# Mutating a minibinder against a neocarzinostatin family protein

The target is a neocarzinostatin family protein from Micromonosporaceae.

Target sequence: MSLSRHFRRVLTAAVVMTATAVTTAAPAFAAAVIPLSWTASYAGAQAGGTATYTQDPFGITRTTTVKGVIKTGSGSGCFHAVIDAQGTSWTSPATCSGETAQSFLTTFQAVSIGRVPTVRLCSAAGTSACGTAVPLW

Starting binder: SRAEALLANLNTLKIKFDRETEEFLFPLGDGSSGRYVRYSFAEFRRVVLENGSFTPAEFDEFRAMFQ

Backbone model:
Amino acid sequence: MSLSRHFRRVLTAAVVMTATAVTTAAPAFAAAVIPLSWTASYAGAQAGGTATYTQDPFGITRTTTVKGVIKTGSGSGCFHAVIDAQGTSWTSPATCSGETAQSFLTTFQAVSIGRVPTVRLCSAAGTSACGTAVPLW
Amino acid sequence: SRAEALLANLNTLKIKFDRETEEFLFPLGDGSSGRYVRYSFAEFRRVVLENGSFTPAEFDEFRAMFQ
Repeated sequence: MSLSRHFRRVLTAAVVMTATAVTTAAPAFAAAVIPLSWTASYAGAQAGGTATYTQDPFGITRTTTVKGVIKTGSGSGCFHAVIDAQGTSWTSPATCSGETAQSFLTTFQAVSIGRVPTVRLCSAAGTSACGTAVPLW
Repeated sequence: SRAEALLANLNTLKIKFDRETEEFLFPLGDGSSGRYVRYSFAEFRRVVLENGSFTPAEFDEFRAMFQ
């Protein structure tokens, strides 16, 4: 009986200190890492995954990591993801109909208030045709 | 000072400065391509104030170090 009341006081004090100090008192906190889930579609295929970033201490740049998987679904032919990072593009390996879905991972540095980096799913053949670009942060 | 720390951080980030055009050169990707995106002092100031929690006075101190 007394141990549970003493234990509650200890837990309450710890929770208060932890909750208030960690969540509200961390204002100088350039590196908030909350994964953004993203999806991109084109012609019956879908790509999806996560994007995370860390900021430098002065918020000038974001080092961004993108993970994704391409699933061809009802699409035919080959597809790849295209990332536009402020004038630099990166293209994933292609995934074709009937193939096992392949994951991809890439990391890049971008200016934090510059044009938001995007991902889009594109046909990997012929005239490039893509779905809508999706923001990565 | 926070201005001095910002200057040191530019070195860590491999950000260059073109004195002829007065622009900051931000390396693209991992920096191996030699390609840059360019920002003026005014654009850089906006980034630092908005994202870095700098005051205008702190940025003015930083700017003075470039003179």

All structures and binding changes here are computed predictions, not lab measurements.

## Round 1: Y39F+F54M

Y39F+F54M is expected to strengthen the complex greatly. On the binder's third strand, F39 keeps tyrosine's contact with target V111 and adds I113, while the loop residue M54 still rests against target F58. The binder shifts, bringing its R2 to target F58 and its F26 to target Q109 and A110.

Shedding a hydroxyl may suit the greasy V111 and I113, though neither mutation is tested alone. Both carry forward.

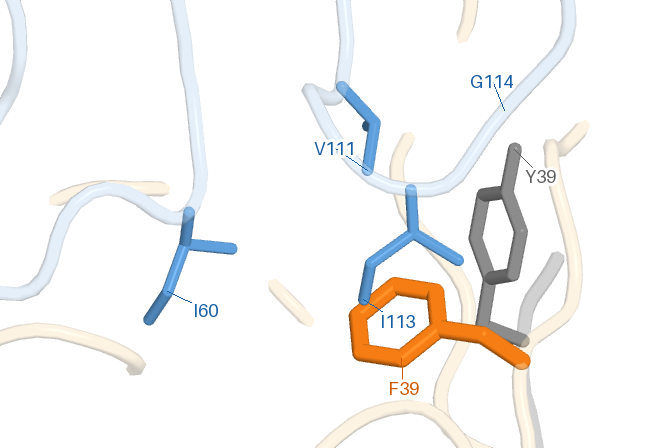
Y39F near target V111 and I113, with the old side chain gray, the new one orange and target residues blue. Only one of the repeated predictions is pictured each time, with dashes for its possible hydrogen bonds; the text follows the consensus of the predictions, so the two can differ.

## Round 2: A5V+F44Q

Swapping in A5V+F44Q gives a much weaker predicted binder. Previously, A5 in the binder's first helix touches target F58, and F44 in its second helix meets target I60. The variant cannot be placed reliably. Polar glutamine is plausibly a poor partner for isoleucine, but valine, which favors helices less than alanine, may also contribute.

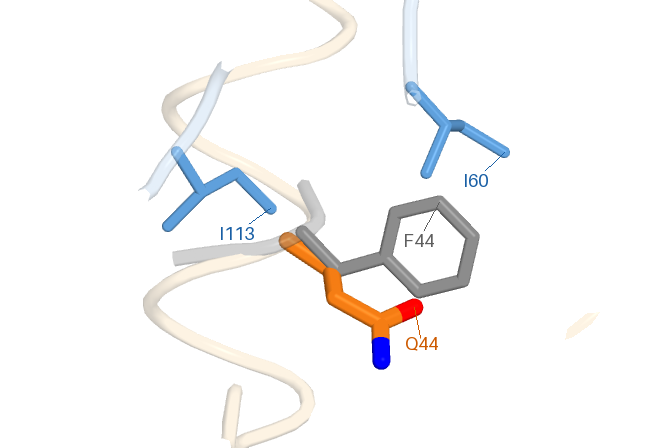
F44Q overlaid on the earlier pose, near target I60 and I113.

## Round 3: L6I+G29M+S53V

Modelled binding after L6I+G29M+S53V is far worse than that of the best design so far. Beforehand, binder L6 and S53 lie against target F58, S53 also hydrogen bonds to its backbone, and binder G29 grazes target T88. Valine has no hydroxyl to offer, but without a trustworthy new pose the cause stays open.

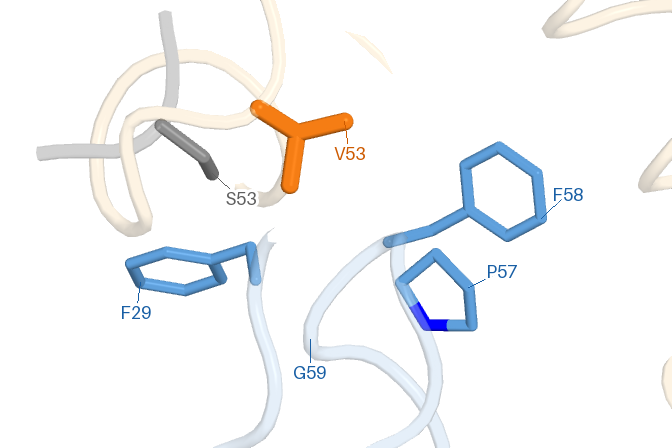
S53V beside target P57, F58 and G59.

## Round 4: V37S+E43I

The V37S+E43I variant is predicted to lose much of its affinity. The binder's strand residue V37 normally meets target Q86, and its helical E43 leans on target I113. No dependable arrangement emerges afterward. Serine offers less packing surface and isoleucine branches close to the helix backbone, so either could be disruptive.

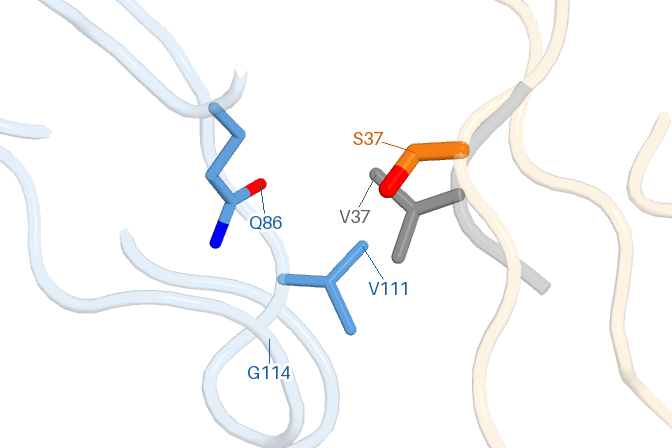
V37S overlaid on the earlier pose, near target Q86 and V111.

## Round 5: F26L+E61A

The prediction for F26L+E61A is a neutral change. On the binder's second strand, leucine retains the ring's contacts with target T61, A110 and V111, losing only Q109. Binder position 61, in the third helix, has no consistent target contact either way. An aromatic ring at 26 thus seems dispensable. The round 1 design stays.

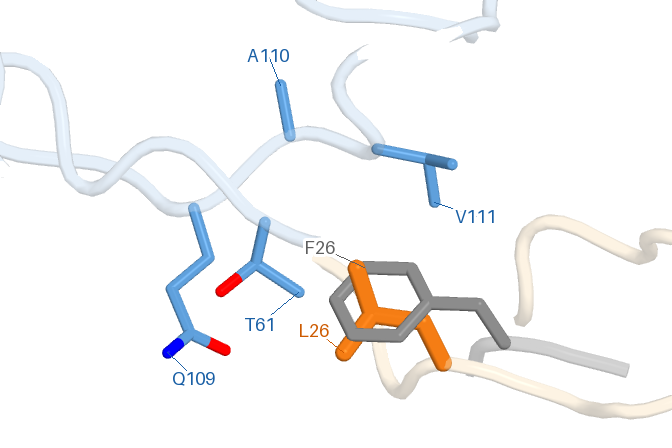
F26L among target T61, Q109, A110 and V111.

## Round 6: F26Q+N51H

F26Q+N51H is expected to weaken the complex. Binder Q26 hydrogen bonds to target T61 and still touches V111, but gives up Q109 and A110. In the binder's second helix, H51 trades a hydrogen bond to the target backbone at F58 for one at P57, and lies against F58 and G59. Reduced hydrophobic packing at 26 may outweigh the new contacts, though histidine could share responsibility.

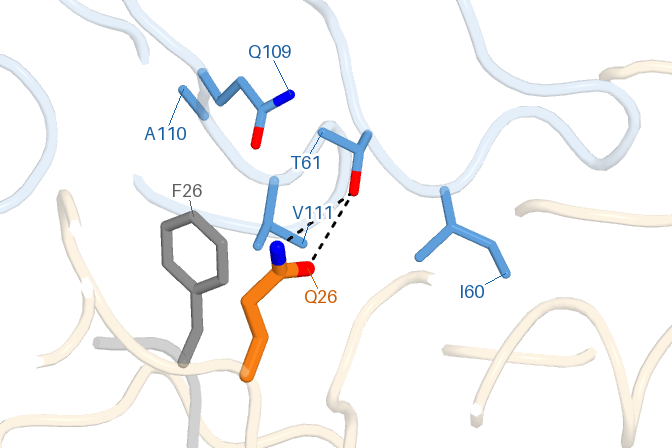
F26Q near target T61, Q109, A110 and V111.

## Round 7: A5E+N9Y+E22G

Introducing A5E+N9Y+E22G leaves a weaker binder in the prediction. Binder Y9 preserves the hydrogen bond to target D56 and the contact with F58, but E5 only brushes the ring that alanine sat against. Binder L13 loses target D56, and binder F26 loses target A110.

A charge beside F58 may be unwelcome. Binder position 22 makes no lasting contact, although glycine could loosen its strand.

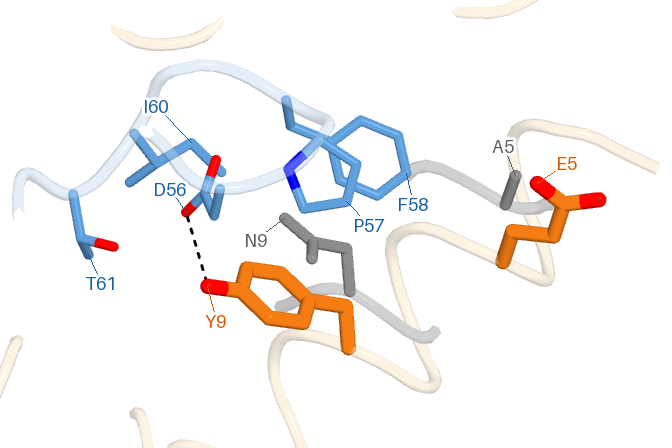
N9Y and A5E near target D56 and F58.

## Round 8: L28Y+E43I

Computed binding after L28Y+E43I falls far below that of the best design so far. The binder shifts, and its loop residue 28 exchanges target Q86 for A85, T88, W90 and F108. Meanwhile, binder I43 loses glutamate's contact with target I113, and binder F26 leaves target Q109 and A110.

Tyrosine's wider reach does not rescue the pair. E43I now appears in two large losses, making it a suspect.

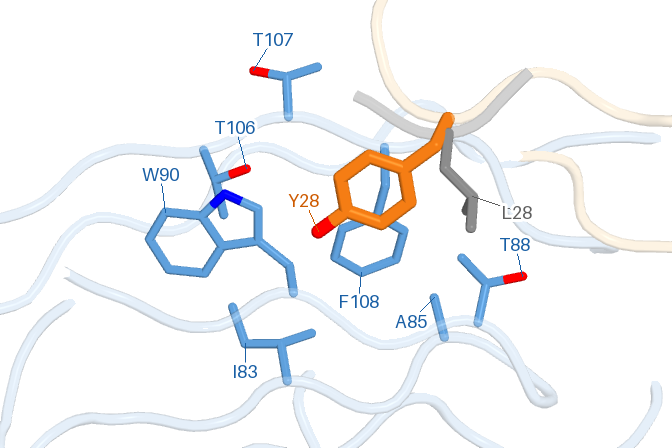
L28Y near target A85, T88, W90 and F108, with the old binder overlaid on the new pose.

## Round 9: I15H+F39Y

The I15H+F39Y variant is predicted to lose affinity sharply. Before the change, binder I15 skims target I60 from a loop, and binder F39 covers target V111 and I113. The new placement is uncertain. Restoring the hydroxyl may hurt, consistent with round 1, but the more polar histidine is another candidate.

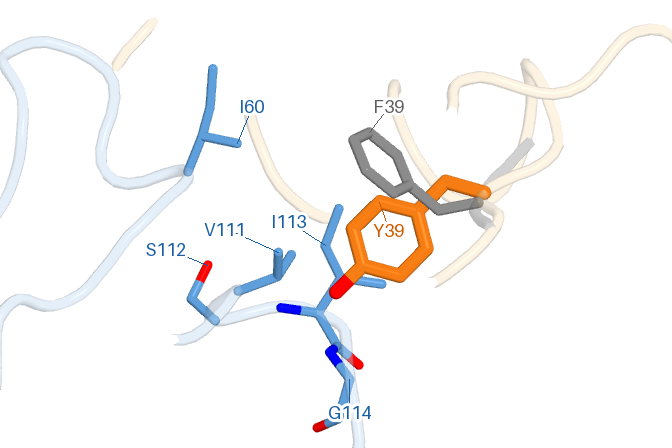
F39Y overlaid on the earlier pose, near target V111 and I113.

## Round 10: F39I+F44L+V48L

F39I+F44L+V48L comes out as a neutral change in predicted binding. Binder I39 still meets target V111 and I113, and L44 still meets target I60. Binder L48 reaches target F58 and I60, where valine only grazed F58.

The pose shifts, adding a backbone hydrogen bond between binder G29 and target Q109, while binder F26 trades target Q109 and A110 for I60. This surface apparently accepts several hydrophobic shapes. None of these mutations is kept from this round.

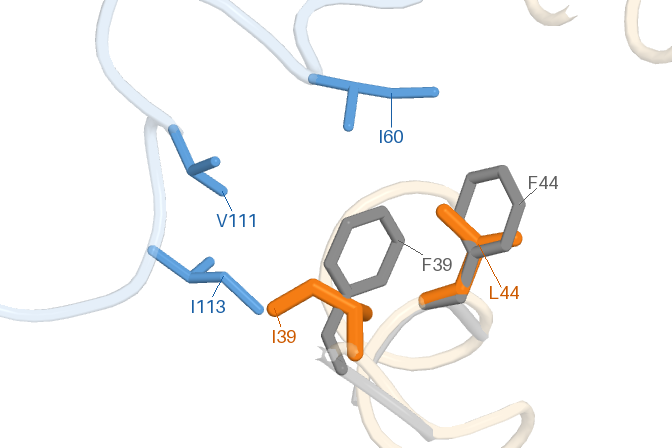
F39I and F44L near target I60, V111 and I113, with the old binder overlaid on the new pose.

## Round 11: R2M+F44L+E61A

R2M+F44L+E61A is expected to weaken the complex severely. Beforehand, binder R2 touches target F58, binder F44 touches target I60, and binder E61 has no regular partner. The variant has no reliable pose. F44L and E61A each appeared in a neutral round, which points tentatively to R2M or to the combination.

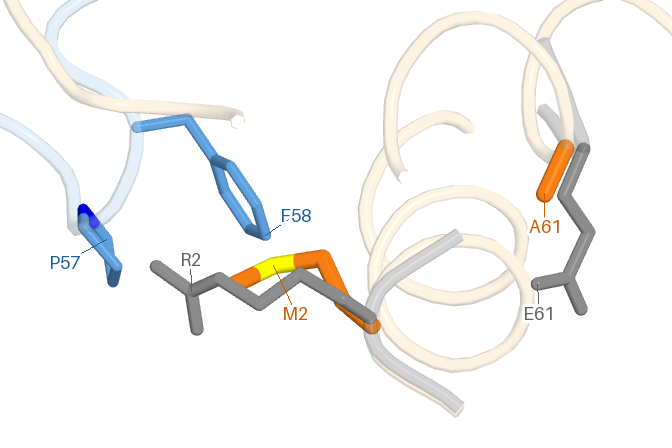
R2M and E61A overlaid on the earlier pose, with target P57 and F58.

## Round 12: R35L+V48Y

Swapping in R35L+V48Y yields a far weaker modelled binder. Both original residues make only glancing contacts: the binder's loop residue R35 with target G87 and T88, and its V48 with target F58. Tyrosine may be too bulky at 48, but the new structure is too uncertain to confirm that.

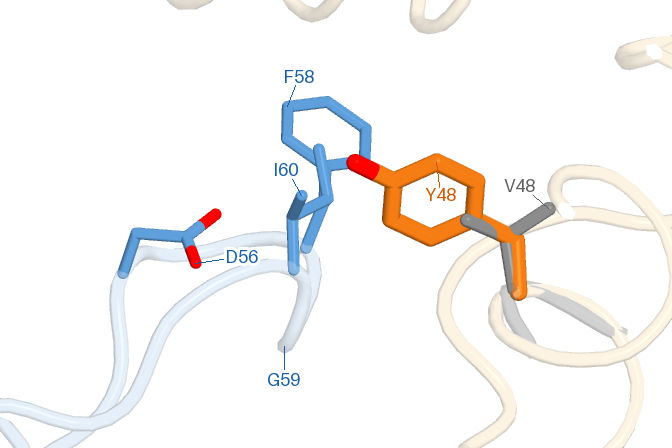
V48Y overlaid on the earlier pose, near target F58, G59 and I60.

## Round 13: R35L+F44L

Predicted binding after R35L+F44L is better than that of the best design so far. Binder L44 keeps phenylalanine's contact with target I60, while L35 loses arginine's faint touch on target G87 and T88. Binder V48 and N51 settle against target F58, although S53 loses its hydrogen bond there and the binder's strands shed contacts with target A110 and V111.

The smaller leucine may let the second helix sit more snugly, but its mixed earlier results suggest that context matters. R35L's presence here also casts suspicion on V48Y in round 12. R35L+F44L carries forward.

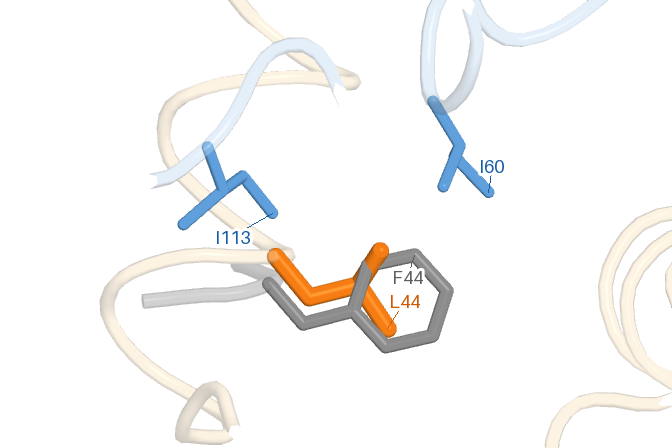
F44L beside target I60 and I113.

## Round 14: R2P+F26Y+L28K

The R2P+F26Y+L28K variant is predicted to gain affinity. Where binder L28 hardly reached the target, K28 hydrogen bonds to the backbone of target A85 and Q109 and lies along Q86 and T88. Binder Y26 keeps target T61 and V111 but loses Q109, and P2 has less contact with target F58 than arginine had.

Lysine's long chain and terminal amine suit exposed backbone carbonyls, a plausible though unisolated source of the gain. All three mutations carry forward.

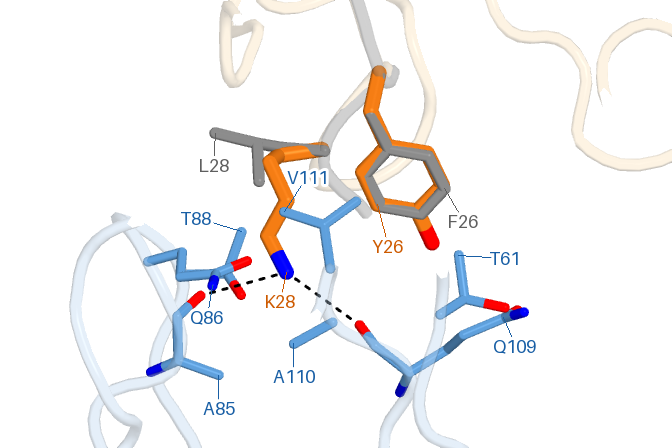
F26Y and L28K among target T61, A85, Q86, T88, Q109 and V111.

## Round 15: A5E+K28L+S53I

The computed verdict on A5E+K28L+S53I is a setback. Leucine at binder position 28 loses lysine's hydrogen bonds and merely brushes target Q86. Binder E5 and I53 maintain contact with target F58, but binder N51 loses its bonds to target Q55 and P57, and V47 leaves target I60. This fits a useful role for lysine, though the other two mutations may also cost something.

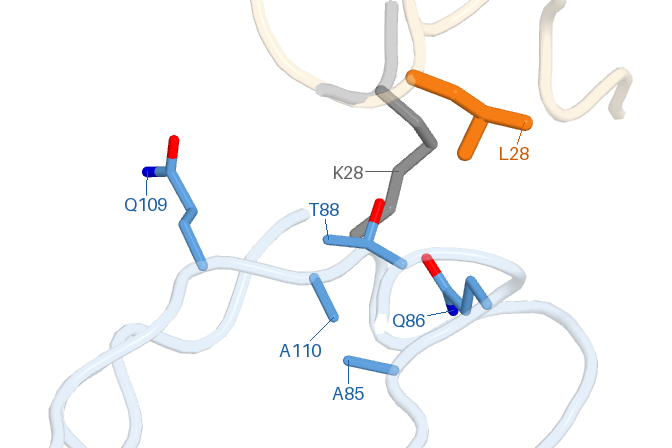
K28L near target A85, Q86, T88 and Q109.

## Round 16: N9A+Y26F

N9A+Y26F is expected to leave the strength of the complex about unchanged. Binder A9 loses the hydrogen bond to target D56 but stays against F58, and binder F26 regains target Q109. Binder L13 moves from target I60 to D56, and V47 also loses I60. Either the hydrogen bond and hydroxyl matter little, or the changes offset each other. Neither mutation is kept.

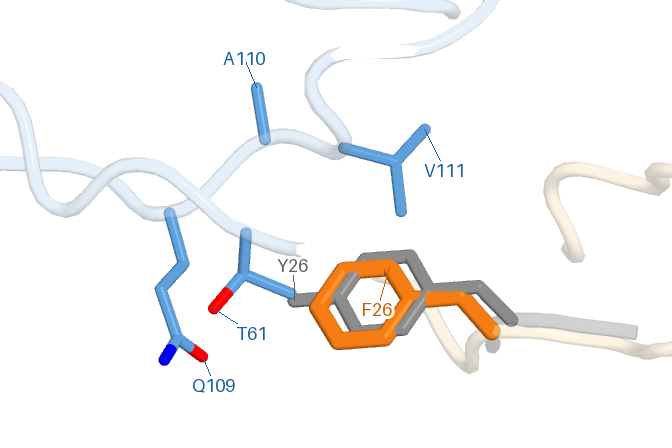
Y26F near target T61, Q109, A110 and V111.

## The resulting design

The best design overall comes from round 14. It carries R2P+F26Y+L28K+R35L+Y39F+F44L+F54M, has a confidently modelled interface, and is predicted to bind far better than the start.

Final sequence: SPAEALLANLNTLKIKFDRETEEFLYPKGDGSSGLYVRFSFAELRRVVLENGSMTPAEFDEFRAMFQ

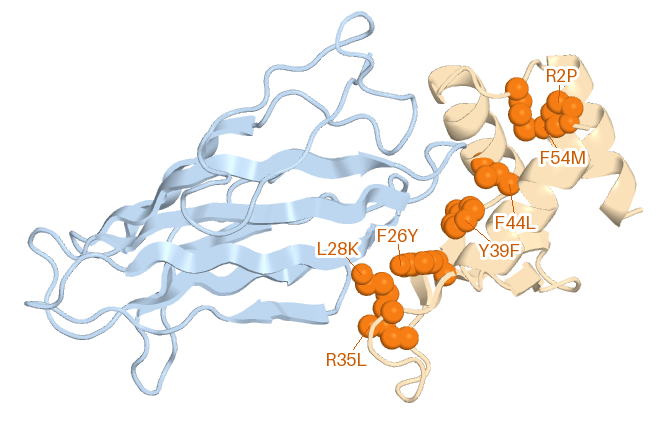
The final complex, with the target pale blue, the binder pale orange and side chains that differ from the start as orange spheres.

## What this target wants from a binder

The predictions favor a close fit around the target loop bearing F58 and I60. Binder A5, L6, N9, V48, N51, S53 and M54 surround F58, with N51 also hydrogen bonding to target Q55 and the P57 backbone. The binder's hydrophobic L13, L44 and V47 cover I60.

Around target T61, V111 and I113, they favor largely nonpolar binder side chains: phenylalanine, tyrosine or leucine at 26, and phenylalanine or isoleucine at 39. Charged residues have a place too, with binder E43 lying against target I113 and binder K28 reaching the target backbone at A85 and Q109.

They disfavor binders with glutamine at 26 or 44, tyrosine at 28, 39 or 48, serine at 37, isoleucine at 43, or larger replacements for A5 and S53. Each of these was tried alongside other mutations, so the individual warnings remain inferences.